# An antibody against a Pseudoalteromonas DUF3775 protein, swap by swap

An arginine stands at the centre of this site, where a helix gives way to an acidic loop beside a patch of leucines and phenylalanines. It belongs to the target, a DUF3775 domain-containing protein from Pseudoalteromonas. The binder was an antibody Fv.

Target sequence: MNKQQALAEFVTFGPHKAQALNILLSDNSAVSLAISKAMLSVVLAKYLSGEIDEDELENWAGFVELRDEVDCTLIEDYLYALNNPELMGGINLDSIGNMLKLIKG

Starting design: VH: EVQLVESGGGLVKPGGSLKLSCAASGFPFEDYSMSWVRQTPEKRLELVAHIRANRGRTYYPDTVKGRFTISRDNAKNTLYLQMSSLKSEDTAMYYCTRGKKYTFAMSYWGQGTTLTVSS VL: DIVMTQSHKFMSTSVGDRVSITCKASQDLLYFLAWYQQRPGQSPKLLIYSAKYRYTGVPDRFTGSGSGTDFTFTISSVQAEDLAVYYCQQSTILPVTFGGGTKLEIK

Predicted complex (target, then binder):
């Protein structure tokens, strides 16, 4: 998989995320990814199903916020809330379920 | 050659304000996230503010949130830190930094500018 | 916030010795860890990124290793100019955070 595919795999908690991470640790290419609402929906659904926990979702939000290579323009209000979870009463099944409904609605 | 040159430090009384500048050269400034990192007298390093290249989204730790404002002028290749309501614990050397793409290891640091907050 | 711990504030060594400096994180960093050298009176300088890769121009005697929460910085044969404070830094999430530093003294 190329670095573009590796970044997408890693940030969506894909089944090959360990291989993707190894590719991304290389310093020898520029790659960028715009996070779509569909990709955010995948991440939120993985939290709601229990595949990832609250800590993993919080770390995801901090990870993508830090990186210029990850363009969060399309999801910036949702990302802001995830990085400031007190604004939605914390990260839990109710607040993330509501966020997913807003994305789909 | 990449260069980052900080300026604007000085002595300020508690409650005062000061604006730091960082002149950047040798790279496409508008394409990079920039940060201010301070080093306290105890030699601890702390992120103080971060600004993304894309759309200028900012981040502040709780210790300075509401008191400090990071901004950039891409036409002038200059990064700023506006500081207000200064406290003695803000006394530090302030560094302008640029991170590597993706990994965000801080590969370039300026020489620093000193802020002293004292009665 | 991710807490970065360097348990030794000081380490003493001799020219030619091998020295290792440790850094522990309060949570998994996924290899997003950097090491910096700060010589007296100078700004920090990047040595190692992504836990194990040497930055451009960094001599081969400087290496990094580790993953997850436990990381090690090694100087294989210490030189006199290696007198400095060494810091680890995580860049997995904001805010990026630094260890407290380890001062390497040369006997």
């Amino acid at each position: 998989m190329n670095k573009q595919q590796a970044l997408a795999e890693f940030v969506t908690f894909g089944p090959h995320k360990a291989q993707a991470l190894n590719i991304l640790l290389s310093d020898n290419s520029a790659v960028s990814l715009a996070i779509s609402k569909a990709m955010l929906s995948v991440v939120l659904a993985k939290y709601l199903s229990g595949e990832i926990d609250e800590d993993e979702l919080e770390n995801w939000a901090g990870f993508v916020e830090l990186r210029d290579e990850v363009d969060c323009t399309l999801i910036e209000d949702y990302l802001y809330a995830l990085n400031n979870p007190e604004l939605m009463g914390g990260i839990n099944l109710d607040s993330i379920g509501n966020m997913l409904k807003l994305i789909k609605g | 050659e990449v260069q980052l040159v900080e300026s604007g430090g000085g002595l300020v009384k508690p409650g005062g304000s000061l604006k730091l500048s960082c002149a950047a050269s040798g790279f496409p400034f508008e394409d990079y996230s920039m940060s201010w990192v301070r080093q306290t007298p105890e030699k601890r390093l702390e992120l103080v503010a971060h600004i993304r290249a894309n759309r200028g989204r900012t981040y502040y730790p709780d210790t300075v949130k509401g008191r400090f404002t990071i901004s950039r002028d891409n036409a002038k290749n200059t990064l700023y830190l506006q500081m207000s309501s200064l406290k003695s614990e803000d006394t530090a050397m302030y560094y302008c930094t640029r991170g590597k793409k993706y990994t965000f290891a801080m590969s370039y640091w300026g020489q620093g500018t000193t802020l002293t907050v004292s009665s | 916030d991710i807490v970065m711990t360097q348990s030794h504030k000081f380490m003493s060594t001799s020219v030619g010795d091998r020295v290792s400096i440790t850094c522990k994180a309060s949570q998994d960093l996924l290899y997003f860890l950097a090491w910096y050298q700060q010589r007296p009176g100078q700004s920090p300088k990047l040595l190692i990124y992504s836990a194990k890769y040497r930055y451009t121009g960094v001599p081969d005697r400087f290496t990094g290793s580790g993953s997850g929460t436990d990381f090690t910085f090694t100087i294989s044969s210490v030189q006199a100019e290696d007198l400095a404070v060494y810091y680890c830094q995580q860049s997995t999430i904001l805010p990026v955070t630094f260890g407290g530093g380890t001062k390497l003294e040369i006997k």

Binder residues carry H: for the heavy chain or L: for the light chain, while target residues, such as that arginine, R67, have no prefix. Numbering runs sequentially along each chain and follows no antibody scheme. Every structure and every effect on binding described here came from computation, not from an experiment.

## 1. H:R52N

H:R52N shortened a CDR-H2 arginine that lay against E65 and hydrogen-bonded to the backbone of V64, E65, R67 and V70. In this mutant, the predicted interaction with the target was weakened, and the starting design remained the running best. No reliable pose emerged. Asparagine was probably too short to reach the carbonyls that arginine had gathered at the end of the helix.

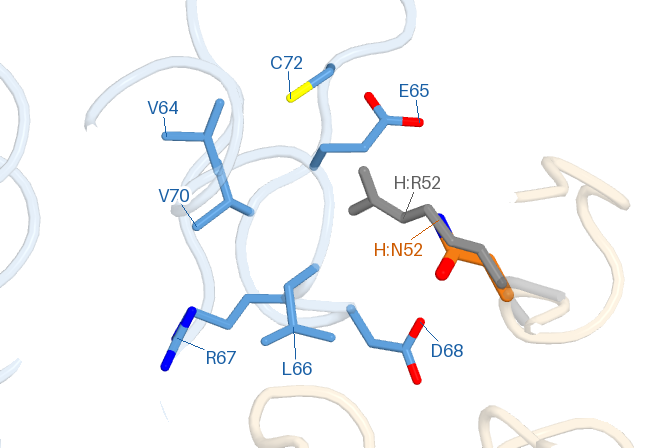
H:R52N laid onto the earlier pose near V64 to D68 and V70, with the old side chain gray, the new one orange and target residues blue. Dashes in these pictures mark polar contacts in a single prediction; only those that persist from model to model count as bonds in the text.

## 2. H:F104Y

H:F104Y added a hydroxyl to a CDR-H3 ring that rested on L66. The predicted effect was stronger binding, and the mutant became the running best. Tyrosine kept L66, added packing against R67, and hydrogen-bonded to E69 and the D68 backbone. The hydroxyl seemed to connect a hydrophobic contact to the polar loop, outweighing the backbone hydrogen bonds lost at H:Y102.

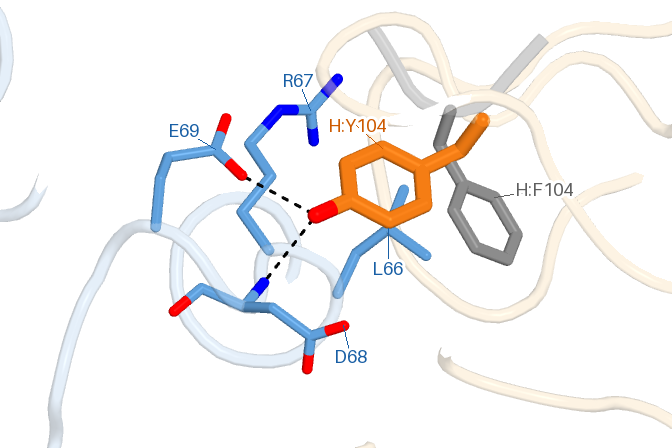
H:F104Y beside L66, R67, D68 and E69.

## 3. H:D31G and L:L94F

H:D31G changed a CDR-H1 residue with no lasting target contact, while L:L94F enlarged a CDR-L3 leucine that touched E65 and L66 and shared a backbone hydrogen bond with G62. Predicted affinity went down sharply, and both swaps were dropped. The mutant could not be placed with confidence. The ring may have crowded the helix, or glycine may have loosened its own loop; neither swap was tested alone.

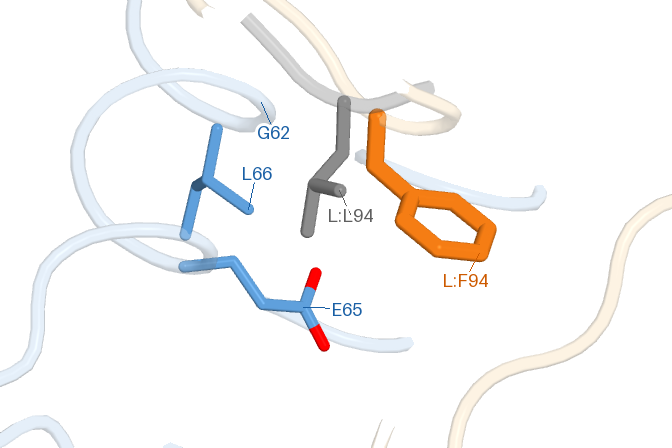
L:L94F beside G62, E65 and L66.

## 4. L:S91T

L:S91T added a methyl group to a CDR-L3 serine whose backbone hydrogen-bonded to R67. This made for a worse predicted binder, so serine stayed. The hydrogen bond survived, and L:F32 shifted its packing from R67 to L21 and L25. With gains as well as losses, the contacts did not clearly explain the result.

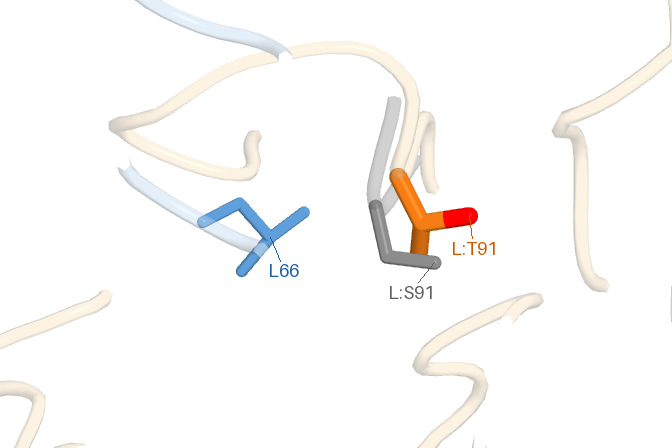
L:S91T beside L66.

## 5. H:Y104L

H:Y104L replaced the tyrosine that lay against L66 and R67 and bonded to D68 and E69. It left the modelled hold far looser than that of the running best and was discarded. There was no dependable pose to inspect, but leucine lacks both the flat ring and the hydroxyl, and presumably could not span helix and loop.

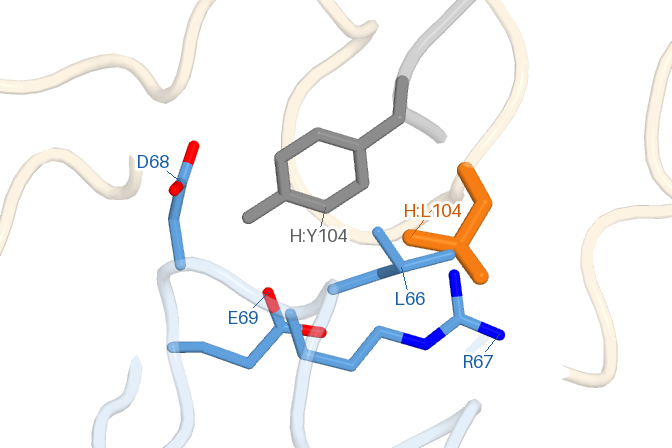
H:Y104L beside L66, R67, D68 and E69.

## 6. H:S33Q and L:S91T

H:S33Q lengthened a CDR-H1 serine that held D68 through both backbone and side chain, and L:S91T again altered a backbone partner of R67. The computed interaction was greatly weakened, and neither swap was kept. No convincing pose was found. Since L:S91T alone had cost less, glutamine probably added harm by crowding D68.

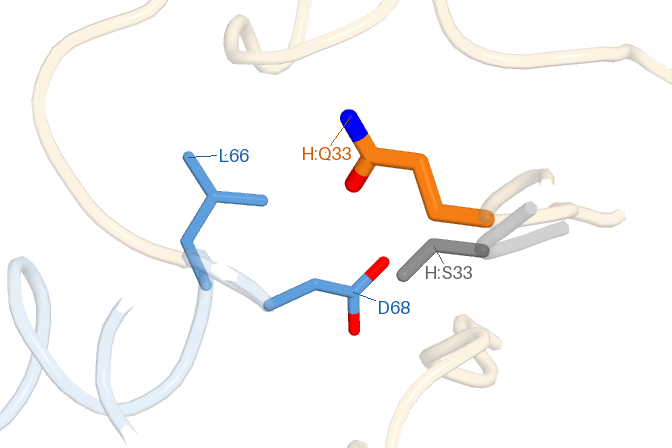
H:S33Q laid onto the earlier pose near L66 and D68.

## 7. H:R52K and L:K52S

H:R52K replaced the backbone-binding arginine, which by now also formed a salt bridge with D68. L:K52S changed a CDR-L2 residue without a consistent contact. The expected effect was weaker binding, and the running best stood. H:K52 kept the salt bridge and the bonds to the E65 and R67 backbone, but lost those to V64 and V70; L:S52 remained unengaged. Charge alone apparently could not replace arginine's broad fan of hydrogen-bond donors, although the light-chain swap may have contributed.

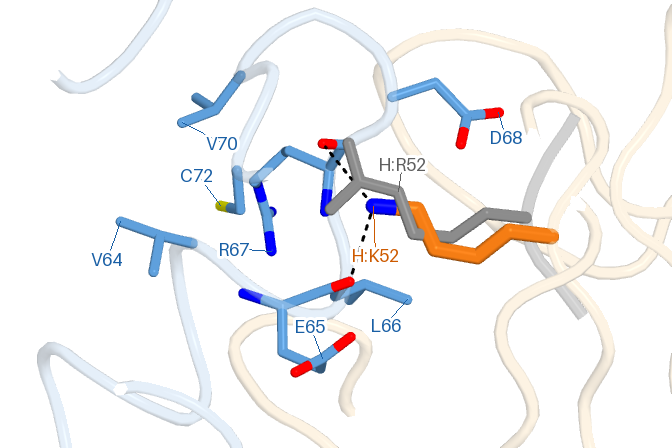
H:R52K beside V64 to D68, V70 and C72.

## 8. H:R57I

H:R57I removed a CDR-H2 arginine that formed salt bridges with E65 and E76. Predicted affinity went down, so arginine was retained. Isoleucine only grazed those glutamates, and H:R55 lost its hydrogen bond to T73. A short, uncharged side chain was probably a poor match for this acidic surface.

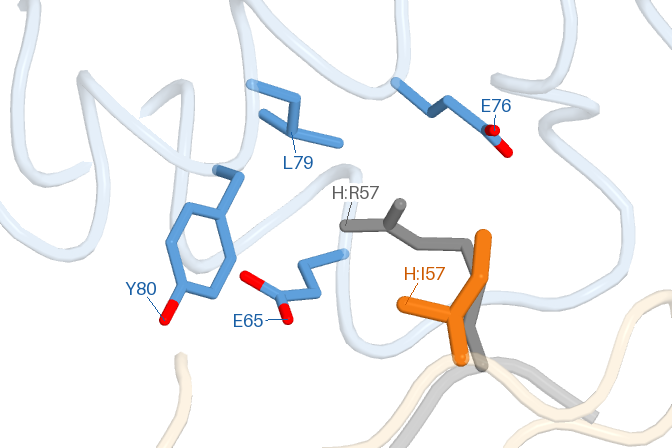
H:R57I beside E65, E76, L79 and Y80.

## 9. H:T103V and H:Y104H

In CDR-H3, H:T103V changed a residue with no stable target contact, and H:Y104H replaced the tyrosine that engaged L66 through E69. Together they made for a much worse predicted binder and were set aside. The pose was uncertain. Histidine's smaller ring may have fallen short of the hydroxyl's partners, though valine could also have disturbed the CDR.

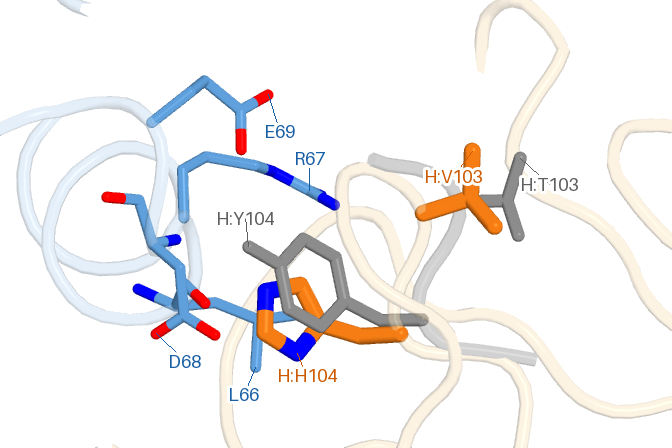
H:Y104H and H:T103V beside L66, R67, D68 and E69.

## 10. H:Y102F

H:Y102F took the hydroxyl off a CDR-H3 tyrosine that, in the running best, leaned only on E69. It left the predicted hold tighter and was carried forward. Phenylalanine settled against L24, F63 and R67, and its backbone regained hydrogen bonds to R67 and E69. Without a hydroxyl to bury, the ring could plausibly enter the hydrophobic patch more easily. The reverse swap had helped at H:104, where polar partners were available.

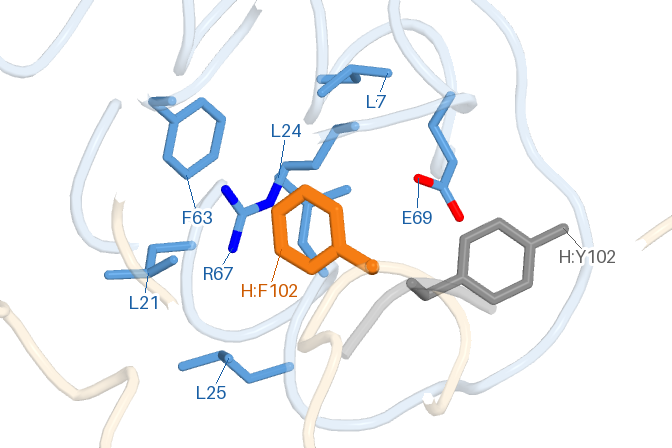
H:Y102F among L7, L21, L24, L25, F63, R67 and E69.

## 11. H:K101L and L:T92F

H:K101L replaced a CDR-H3 lysine that just brushed E69, and L:T92F replaced a CDR-L3 threonine whose backbone bonded to R67. The modelled interaction was weakened, and the pair was not adopted. Yet H:L101 reached A30, and L:F92 kept its hydrogen bond while adding packing against N59 and F63. Losing a positive charge near the acidic loop may have outweighed those gains, but this mutant could not separate the swaps.

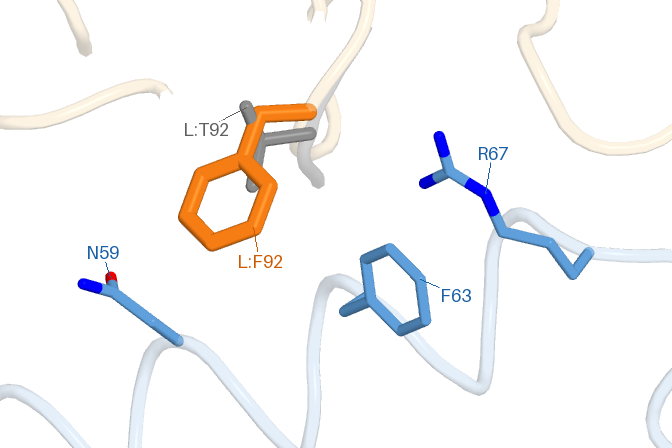
L:T92F beside N59, F63 and R67.

## 12. L:Y31L and L:T92F

L:Y31L changed a CDR-L1 tyrosine resting on L25, and L:T92F again replaced the threonine bonded to R67. The expected effect was stronger binding, and both swaps entered the running best. L:L31 still touched L25, while L:F92 lay against N59 and F63 with its backbone bond intact. L:L94 also recovered a backbone bond to G62. Better coverage of the hydrophobic face was a reasonable explanation, with the credit belonging to the pair.

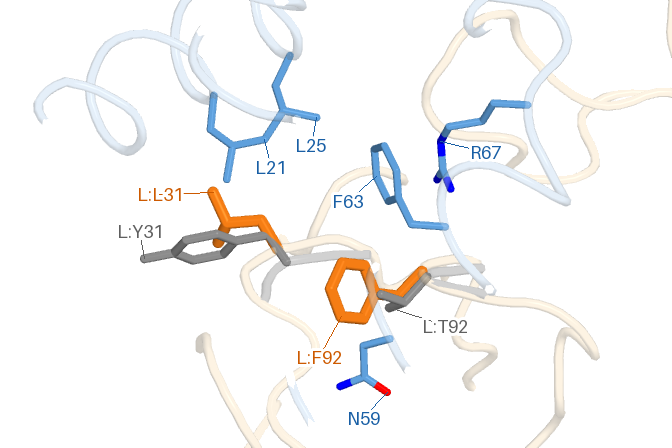
L:T92F and L:Y31L beside L21, L25, N59, F63 and R67.

## 13. H:K101L

H:K101L now came alone, at the lysine that skimmed E69. Predicted affinity fell, and lysine stayed. Leucine made similarly faint contact, and H:H50 lost its hydrogen bond to the L66 backbone. Both mutants carrying this swap fared worse, suggesting that lysine's charge attracted the acidic loop even without close contact.

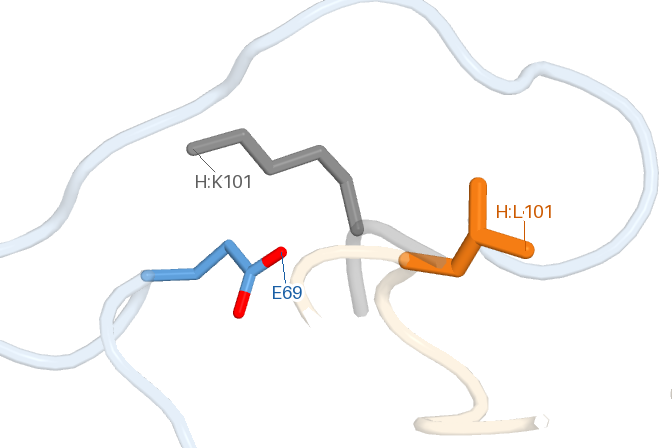
H:K101L beside E69.

## 14. L:I93L

L:I93L moved the branch point of a CDR-L3 side chain nestled against N59, G62 and F63. It made for a worse computed binder and was dropped. Leucine touched the same residues, but the hydrogen bonds from L:L94 to G62 and H:H50 to L66 disappeared. The altered shape may have shifted how the binder sat on the helix.

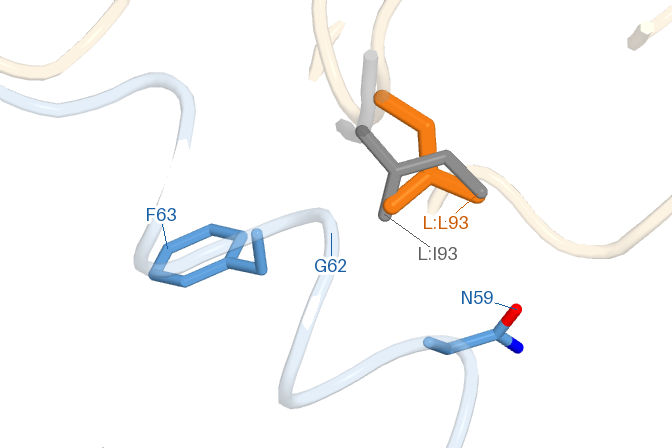
L:I93L beside N59, G62 and F63.

## 15. H:S33K

H:S33K put a positive charge in place of the serine hydrogen-bonded to D68. It left the predicted hold looser, and the running best was unchanged. Lysine hardly met D68 or E69, and H:H50 lost its contacts with L66. As with glutamine, a long side chain seemed unable to reproduce serine's close fit, even with a complementary charge.

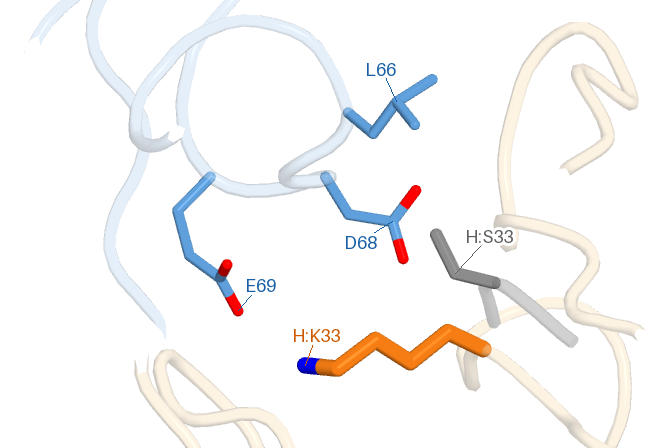
H:S33K beside L66, D68 and E69.

## The final design

The best design overall was mutant 12, carrying H:F104Y, H:Y102F, L:Y31L and L:T92F. It was predicted to bind far better than the start, with a confidently modelled interface.

Final design: VH: EVQLVESGGGLVKPGGSLKLSCAASGFPFEDYSMSWVRQTPEKRLELVAHIRANRGRTYYPDTVKGRFTISRDNAKNTLYLQMSSLKSEDTAMYYCTRGKKFTYAMSYWGQGTTLTVSS VL: DIVMTQSHKFMSTSVGDRVSITCKASQDLLLFLAWYQQRPGQSPKLLIYSAKYRYTGVPDRFTGSGSGTDFTFTISSVQAEDLAVYYCQQSFILPVTFGGGTKLEIK

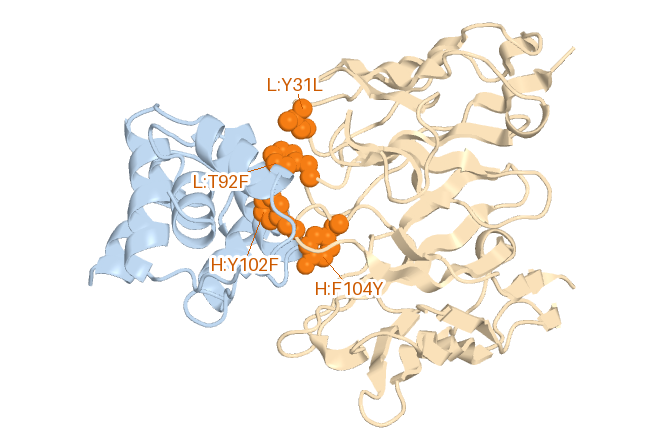
The whole final complex, with the target pale blue, the binder pale orange and side chains that differ from the start as orange spheres.

## What this target wants from a binder

Around the target's R67 to V70 loop, the predictions favored precisely placed hydrogen bonds: a small serine at H:33 for D68, arginine at H:52 for the exposed backbone, and tyrosine at H:104 to link L66 with D68 and E69. Backbone groups of H:102, L:91 and L:92 held R67 itself. Positive charge was preferred at H:57 and H:101, near the target's glutamates.

On the helical face around L24, L25, F63 and L66, the predictions favored nonpolar side chains of the right shape: phenylalanine at H:102, isoleucine at L:93, and leucine at L:31 together with phenylalanine at L:92.

They disfavored long side chains at H:33, shorter ones at H:52 or H:104, hydrophobic replacements at H:57 or H:101, and threonine at L:91. Phenylalanine at L:94 and glycine at H:31 were disfavored as a pair.